# Reading a minibinder's interface with a Bacteroidales response regulator

The surface this binder covers lies near the C-terminus of its target, a response regulator transcription factor from Bacteroidales. A stretch of strand and the neighboring helices present a mixture of hydrophobic side chains, charged groups and exposed backbone.

Target sequence: MKILVIEDEQPNFLRLKKLLSEIDPKCTIDGPLVSQTAVREYFLQGYAPDIVISDIRLSDGLVFDAFDEMNVNTRIIFTTAYSEYAVKAFNYNSIHYLLKPIVREELAAAIDKALRQNPERLSDILPLAGQPVRKRFLVPWRDGFEIVKVEDVAYLSHDCGTLRLFLNSGASFPLEMTIDDCESQLPPEMFFRANRQYIVNINSIRKLVSFWDRKIKVVLTDFPEVEILVSRDKSKTLRQWLDQ

Starting minibinder, 69 residues: MTEAEEELEEQFILFEVVFRRLRRQGASRERLEESVRDFRESMAGYAGHPRYEPYRRRLLRRARRLLNQ

Here is the predicted structure of the unmutated complex.
Amino acid sequence: MKILVIEDEQPNFLRLKKLLSEIDPKCTIDGPLVSQTAVREYFLQGYAPDIVISDIRLSDGLVFDAFDEMNVNTRIIFTTAYSEYAVKAFNYNSIHYLLKPIVREELAAAIDKALRQNPERLSDILPLAGQPVRKRFLVPWRDGFEIVKVEDVAYLSHDCGTLRLFLNSGASFPLEMTIDDCESQLPPEMFFRANRQYIVNINSIRKLVSFWDRKIKVVLTDFPEVEILVSRDKSKTLRQWLDQ
Amino acid sequence: MTEAEEELEEQFILFEVVFRRLRRQGASRERLEESVRDFRESMAGYAGHPRYEPYRRRLLRRARRLLNQ
């Protein structure tokens, strides 16, 4: 069995190589490939691994961009450090996924499941590019996770280097993503990026108020103390967004 | 339009844009009524002022008509 590893951090590769050798001592391990360029070069040489184990983000972008041009059939297992990319965030049942740090039993199970499936063309594997808008967050809670539906989020705030979501109930949770990435994933008809710090849900807006210097203040129903300002330059965009 | 009319009209535009969006998205009657009450309360500070009172009354009537559409 030939396994290709796409991973740009050597400690992660070495740990994965050790686990793979323990699971299947007869396997051949190619890689690590550390960039989109290296991935393209590997497949252009005509190599056809039985399984690809790939990080989603590489030093030069998303691995999916390298797959677009590849007419190679294989089985793929994605690895990620982001808890919000858990199985529930992917709409493709045939896509296998592991959270870092990789656990032996989970890796063995993922390999076994992948081998039970027919190989798919790499160019057809576009889970992030073909994903509908985000429907849920998985957020840390005690020693596990809690599921938060996006419609239950009143607003999000980036403060002191941390993005947090705030529920209408008053509860809040940190997110391990940038506010820009979060904005791109959220339903655009439901959420508006008010400024560098805030994303607001339309259903949480009580009213809009004229503010000095031609700004607009967004007043939230359940968070009257939160001051969310929209700049003069963005006020037209806000009105257009609401008018849709 | 006078400066007084522009000031009140701006507040009405911000109210209307939120109200119409919430209605299109299926907000409850109670939520829509709350939006109109908020606008009415924002206009209370202008009551009785000669510069504002005719325009205030007109805008309050427009808001009530929106609710009943």

Every verdict on binding is a prediction drawn from scoring a modelled interface, so neither structures nor outcomes are measured. Each trial makes a substitution in the current lead, the best design up to that point.

## The loop and the flanks of the interface

Trial 1. The binder's His49 sits in a loop and has no steady contact with the target. What does H49R do?

Prediction: The substitution is predicted to stabilize the complex, and it is carried forward. Arg49 has no lasting contact either, but elsewhere the binder's Val17 now rests against the target's Asp243, and its Gln25 hydrogen-bonds to the target's Asn203. The benefit may be indirect, since nothing at the loop position explains it.

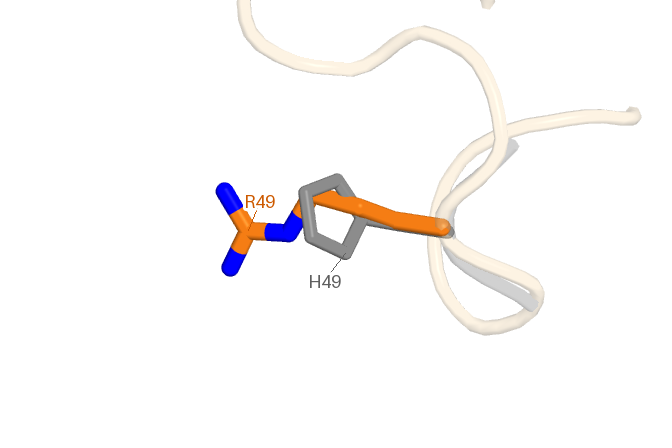
H49R, with the old binder laid onto the new pose, the old side chain gray and the new one orange; target residues are blue in close-ups, but none is near enough to draw here. Here and below, any dashes link polar atoms that lie close in one sampled model; the description keeps to bonds found in a majority of the models.

Trial 2. On helix 2, the binder's Glu34 lies against the target's Arg206 and forms a salt bridge with it. What happens when E34R reverses its charge?

Prediction: The predicted effect is strongly negative, and the current lead stays. The variant cannot be placed on the target with confidence, so there are no new contacts to trust. Trading an attraction for neighboring positive charges may be more than this particular design can absorb.

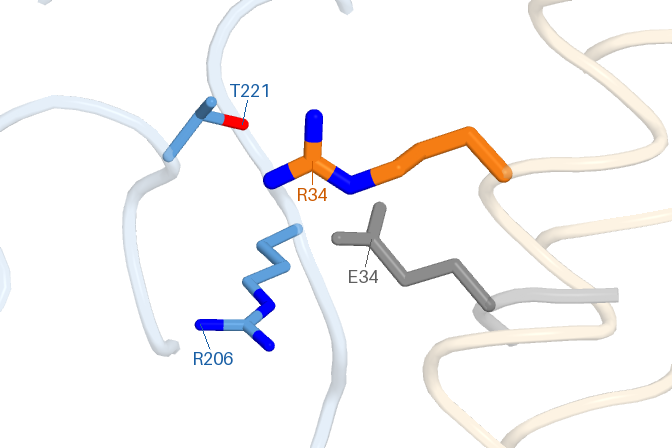
E34R, shown with the target's Arg206 and Thr221.

Trial 3. Ile13, on the binder's helix 1, only grazes the target's Arg239. How does the design respond when I13G removes the side chain?

Prediction: The modelled interaction gets much stronger, and the current lead becomes H49R/I13G. Gly13 makes no steady contact. Further along the helix, the binder's Arg24 gains a salt bridge to the target's Asp243, while its Arg21 loses a hydrogen bond to the backbone of the target's Leu242. Glycine usually costs a helix some stability, so a plausible inference is that shedding bulk here lets helix 1 settle more comfortably against the target.

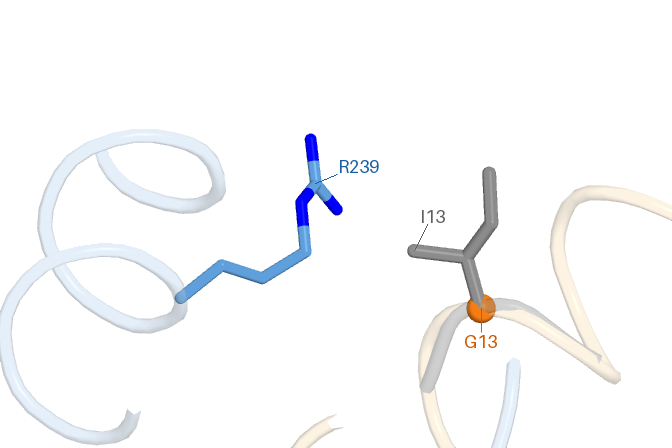
I13G, shown with the target's Arg239.

Trial 4. The binder's Arg51, on helix 3, has no regular partner on the target. Does the charge reversal R51E matter?

Prediction: The predicted effect is roughly neutral, and the substitution is not kept. Glu51 also has no steady partner, which probably explains why either charge serves.

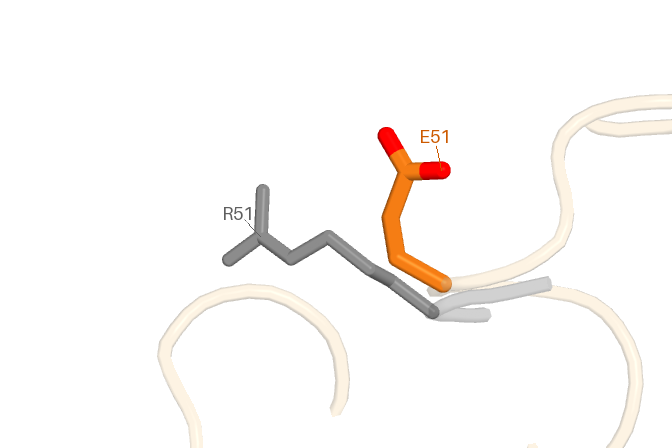
R51E, with no target residue near enough to draw.

Trial 5. In the current lead, which now carries Gly13, Glu34 still leans on the target's Arg206 and pairs with its charge. What does E34R do in this background?

Prediction: The variant is about level by the score, and the current lead keeps Glu34. Arg34 gives up the salt bridge and just brushes the target's Thr221. The binder's Arg21 shifts its hydrogen bonding from the target's backbone at Gln244 to that at Glu189, Trp241 and Leu242, and its Arg24 loses the salt bridge to the target's Asp243. The rearrangement may offset the losses. Set beside trial 2, this shows that the cost of a substitution can depend on the rest of the binder.

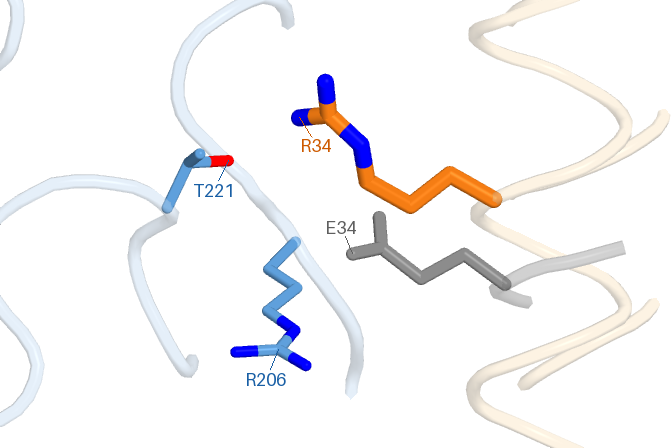
E34R, with the target's Arg206 and Thr221 drawn.

## Arginines facing the target's backbone

Trial 6. From helix 2, the binder's Arg31 hydrogen-bonds to the backbone of the target's Arg206. What follows from R31N, which puts a shorter polar side chain there?

Prediction: The variant is inferior by the score and is set aside. Asn31 holds no steady contact with the target. Asparagine can donate hydrogen bonds, but it probably lacks the reach to make this one.

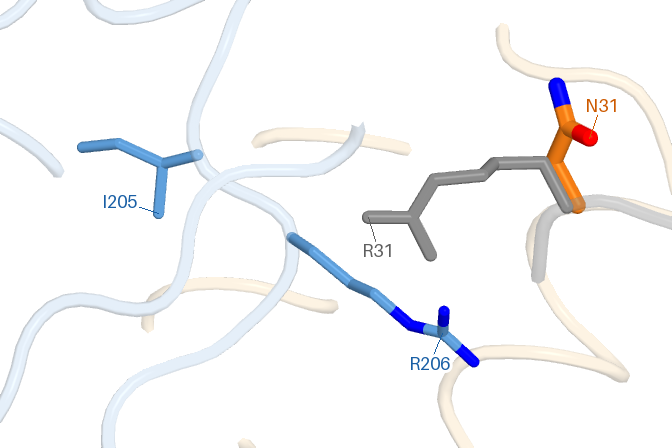
R31N, shown with the target's Ile205 and Arg206.

Trial 7. What if R31A instead trims that arginine, with its bond to the target's Arg206 backbone, down to a methyl group?

Prediction: The modelled interaction gets weaker, so Arg31 stays. Ala31 finds no lasting partner, and the binder's Glu34 stops packing against the target's Arg206. Alanine suits a helix well, so the similar outcomes for alanine and asparagine point to the loss of arginine's long, charged side chain as the likely cause.

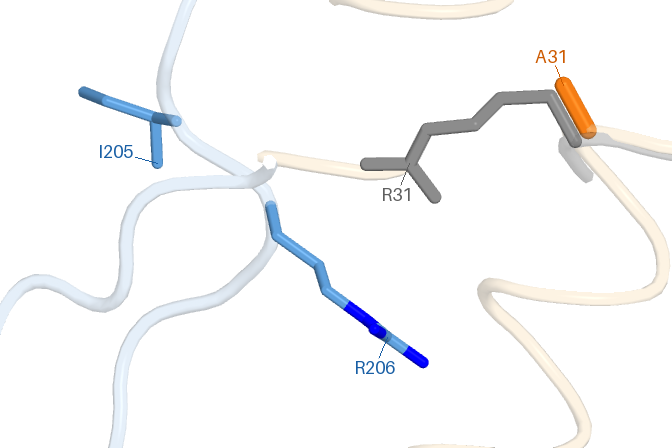
R31A, shown with the target's Ile205 and Arg206.

Trial 8. Arg24, on the binder's helix 1, hydrogen-bonds to the target's backbone at Leu242, Asp243 and Gln244. It also lies against Asp243 and forms a salt bridge with it. How does the aromatic substitution R24F compare?

Prediction: The modelled interaction is essentially unchanged, and the current lead stands. Phe24 only skims the target's Gln244, but the binder's Arg21 now presses against that residue and bonds to the backbone of the target's Leu242. The neighboring arginine may be compensating, a reminder that a well-connected residue can still be replaceable.

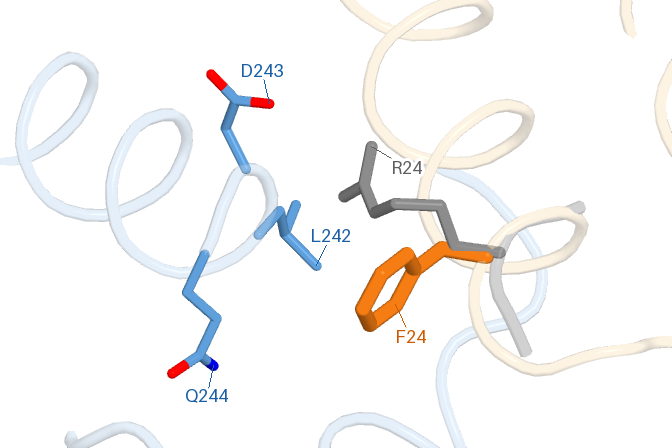
R24F, shown with the target's Leu242, Asp243 and Gln244.

## The target's strand and the binder's surrounding helices

Trial 9. The binder's Ser42, on helix 2, has no consistent contact with the target. What comes of S42I, which makes it larger and hydrophobic?

Prediction: The predicted effect is positive, and the current lead becomes H49R/I13G/S42I. Ile42 touches the target's Val209 only lightly, but the binder's Gln11 now hydrogen-bonds to the target's backbone on either side, at Leu208 and Ser210. Isoleucine may help seat the binder along the strand, and the new bonds could matter more than its own faint contact.

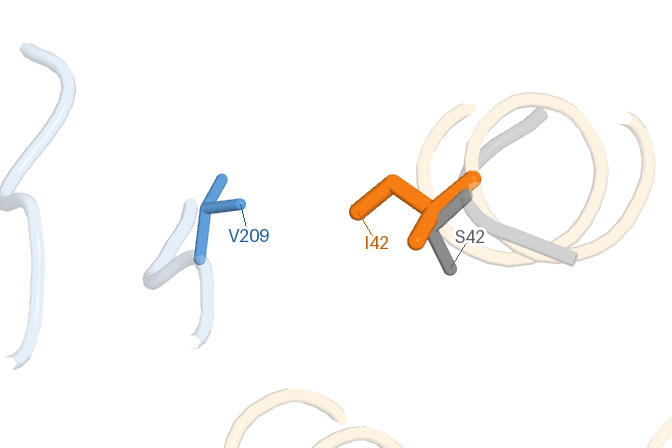
S42I, shown with the target's Val209.

Trial 10. Gln11, on the binder's helix 1, bonds to the target's backbone at Leu208 and Ser210. What is the effect of exchanging its amide for a phenol ring with Q11Y?

Prediction: The substitution is predicted to destabilize the complex greatly and is dropped. Tyr11 lies against the target's Ser210 without the backbone bonds, the binder shifts position, and its Arg24 loses the salt bridge to the target's Asp243. Glutamine's amide offers a separate donor and acceptor, a good match for exposed strand backbone that the bulky ring probably cannot reproduce.

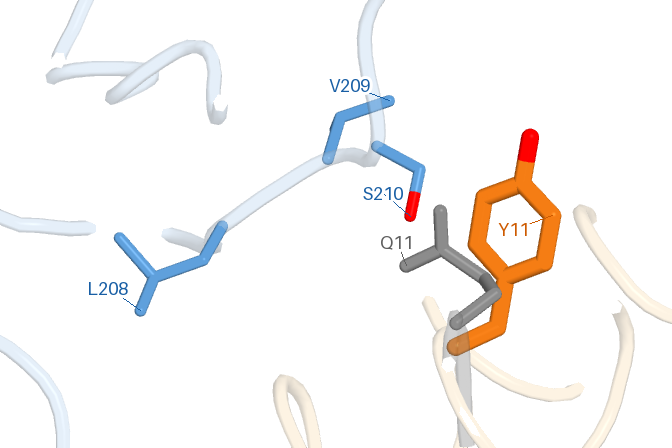
Q11Y, shown with the target's Leu208, Val209 and Ser210.

Trial 11. Arg40, on the binder's helix 2, makes no sustained contact with the target. How does R40E fare?

Prediction: The score hardly separates the two designs, and Arg40 is retained. Glu40 does not engage the target either, so the charge at this position seems to matter little.

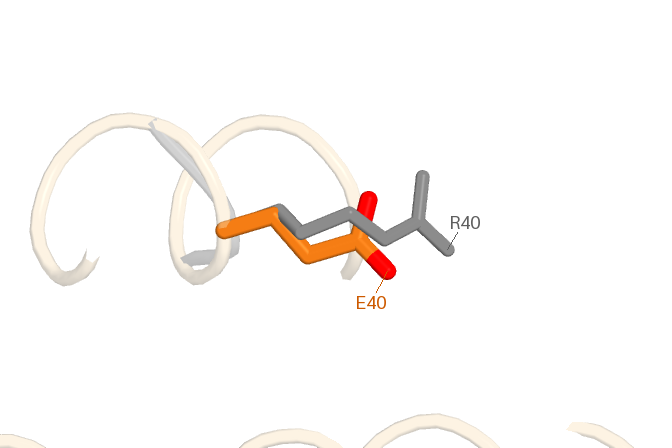
R40E, with no target residue near enough to draw.

Trial 12. The binder's Val18, on helix 1, nestles against the target's Leu208. What does V18W, a much larger hydrophobic side chain, do there?

Prediction: By the score, the variant is far inferior, and Val18 stays. Trp18 reaches the target's Ile205 and Leu242 as well as Leu208. However, the salt bridge from the binder's Glu10 to the target's Arg239 disappears, as does the hydrogen bond from the binder's Gln25 to the target's Asn203. The ring may act as a wedge, adding local contact while disturbing the helix on both sides.

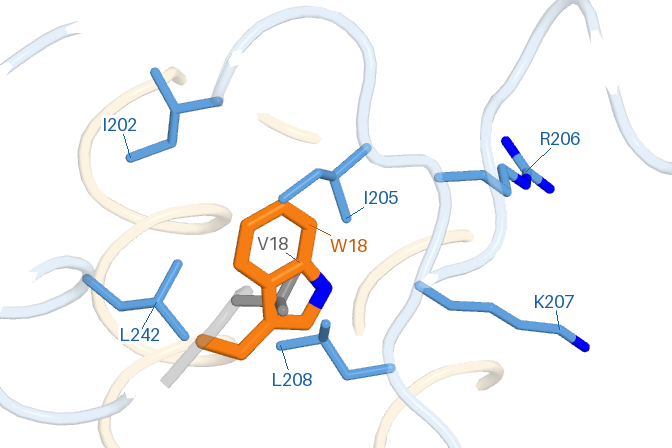
V18W, with target residues including Ile205, Leu208 and Leu242.

Trial 13. Leu14, on the binder's helix 1, sits among the target's Leu208, Ser210, Ile216 and Arg239. How does this site receive L14F?

Prediction: The predicted effect is negative, and the current lead keeps leucine. Phe14 loses touch with Ser210 but retains the other neighbors. The binder's Gln11 gains a hydrogen bond to the target's Ser210, while its Glu10 loses the salt bridge to the target's Arg239. A flat, rigid ring probably fits this space less well than branched leucine.

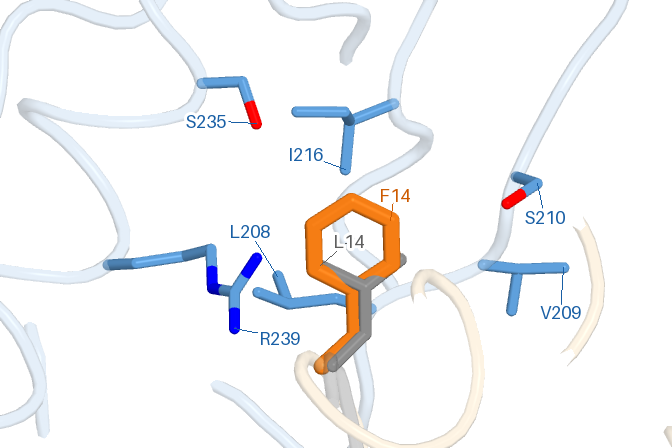
L14F, with target residues including Leu208, Ser210, Ile216 and Arg239.

Trial 14. With Ile42 now in place, the binder's Arg51 still has no steady target contact. What does R51E do in this setting?

Prediction: The modelled interaction stays about the same, and the substitution is not carried forward. Glu51 again finds no regular partner, which suggests that this helix 3 position lies outside the interface in both backgrounds.

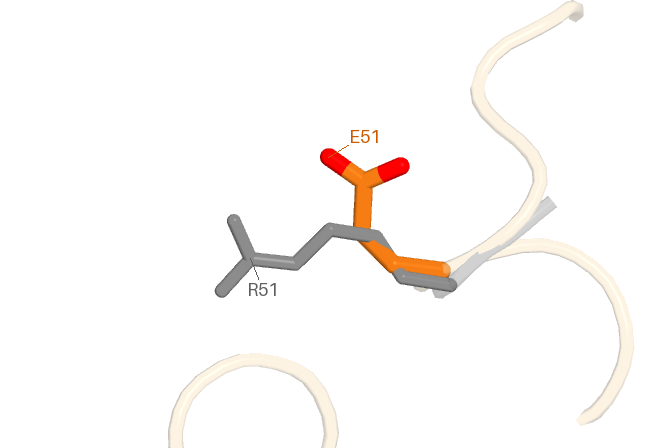
R51E, with no target residue close enough to appear.

Trial 15. The binder's Gln11 hydrogen-bonds to the target's backbone at Leu208 and Ser210. What happens with Q11L, which is similar in size but nonpolar?

Prediction: The modelled interaction gets much weaker, so Gln11 remains. No reliable binding arrangement emerges for the variant. Leucine's side chain cannot form hydrogen bonds, and together with the tyrosine result this suggests that the position depends on the amide's pairing with the backbone.

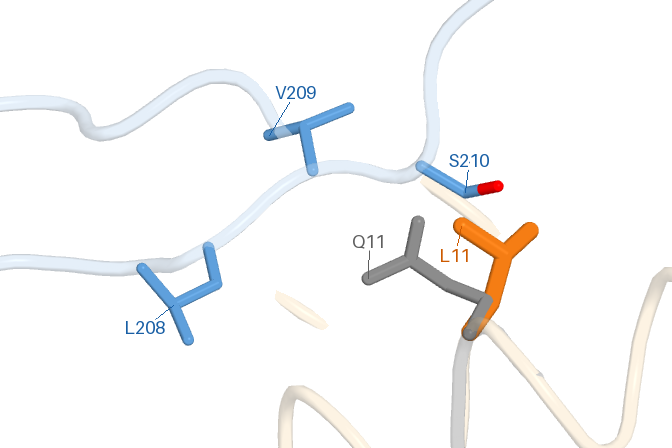
Q11L, with the variant laid onto the earlier design's pose beside the target's Leu208, Val209 and Ser210.

## The whole interface

The best design overall is H49R/I13G/S42I. It is far superior to the starting design by the score, and its interface is predicted with confidence.

Final sequence: MTEAEEELEEQFGLFEVVFRRLRRQGASRERLEESVRDFREIMAGYAGRPRYEPYRRRLLRRARRLLNQ

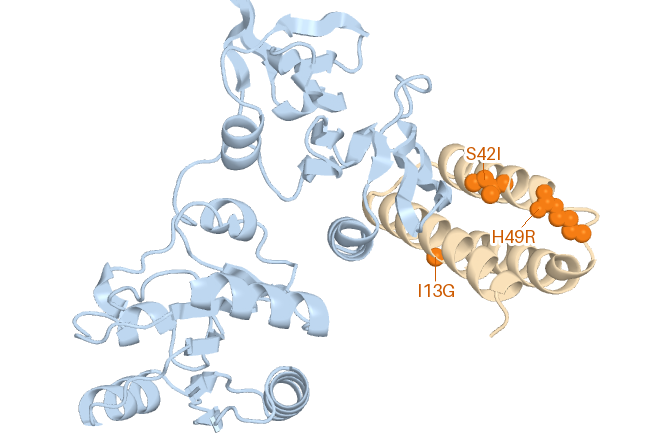
The final complex, with the target pale blue, the binder pale orange and the side chains that differ from the start as orange spheres.

The predictions favor a binder whose helix 1 pairs with the target's strand backbone through Gln11 and meets the target's Leu208 with the moderately sized aliphatic side chains of Leu14 and Val18. On helix 2, they favor a long hydrogen-bond donor, Arg31, that reaches the backbone of the target's Arg206. They also prefer glycine to isoleucine at binder position 13, isoleucine to serine at 42 and arginine to histidine at 49, probably for largely indirect reasons.

Glu34 is the safer choice opposite the target's Arg206, although the cost of reversing its charge depends on the background. The binder tolerates phenylalanine at 24 and glutamate at 40 or 51, with no predicted gain. The predictions argue against shortening Arg31, replacing the amide of Gln11 with tyrosine or leucine, and crowding positions 14 and 18 with aromatic rings.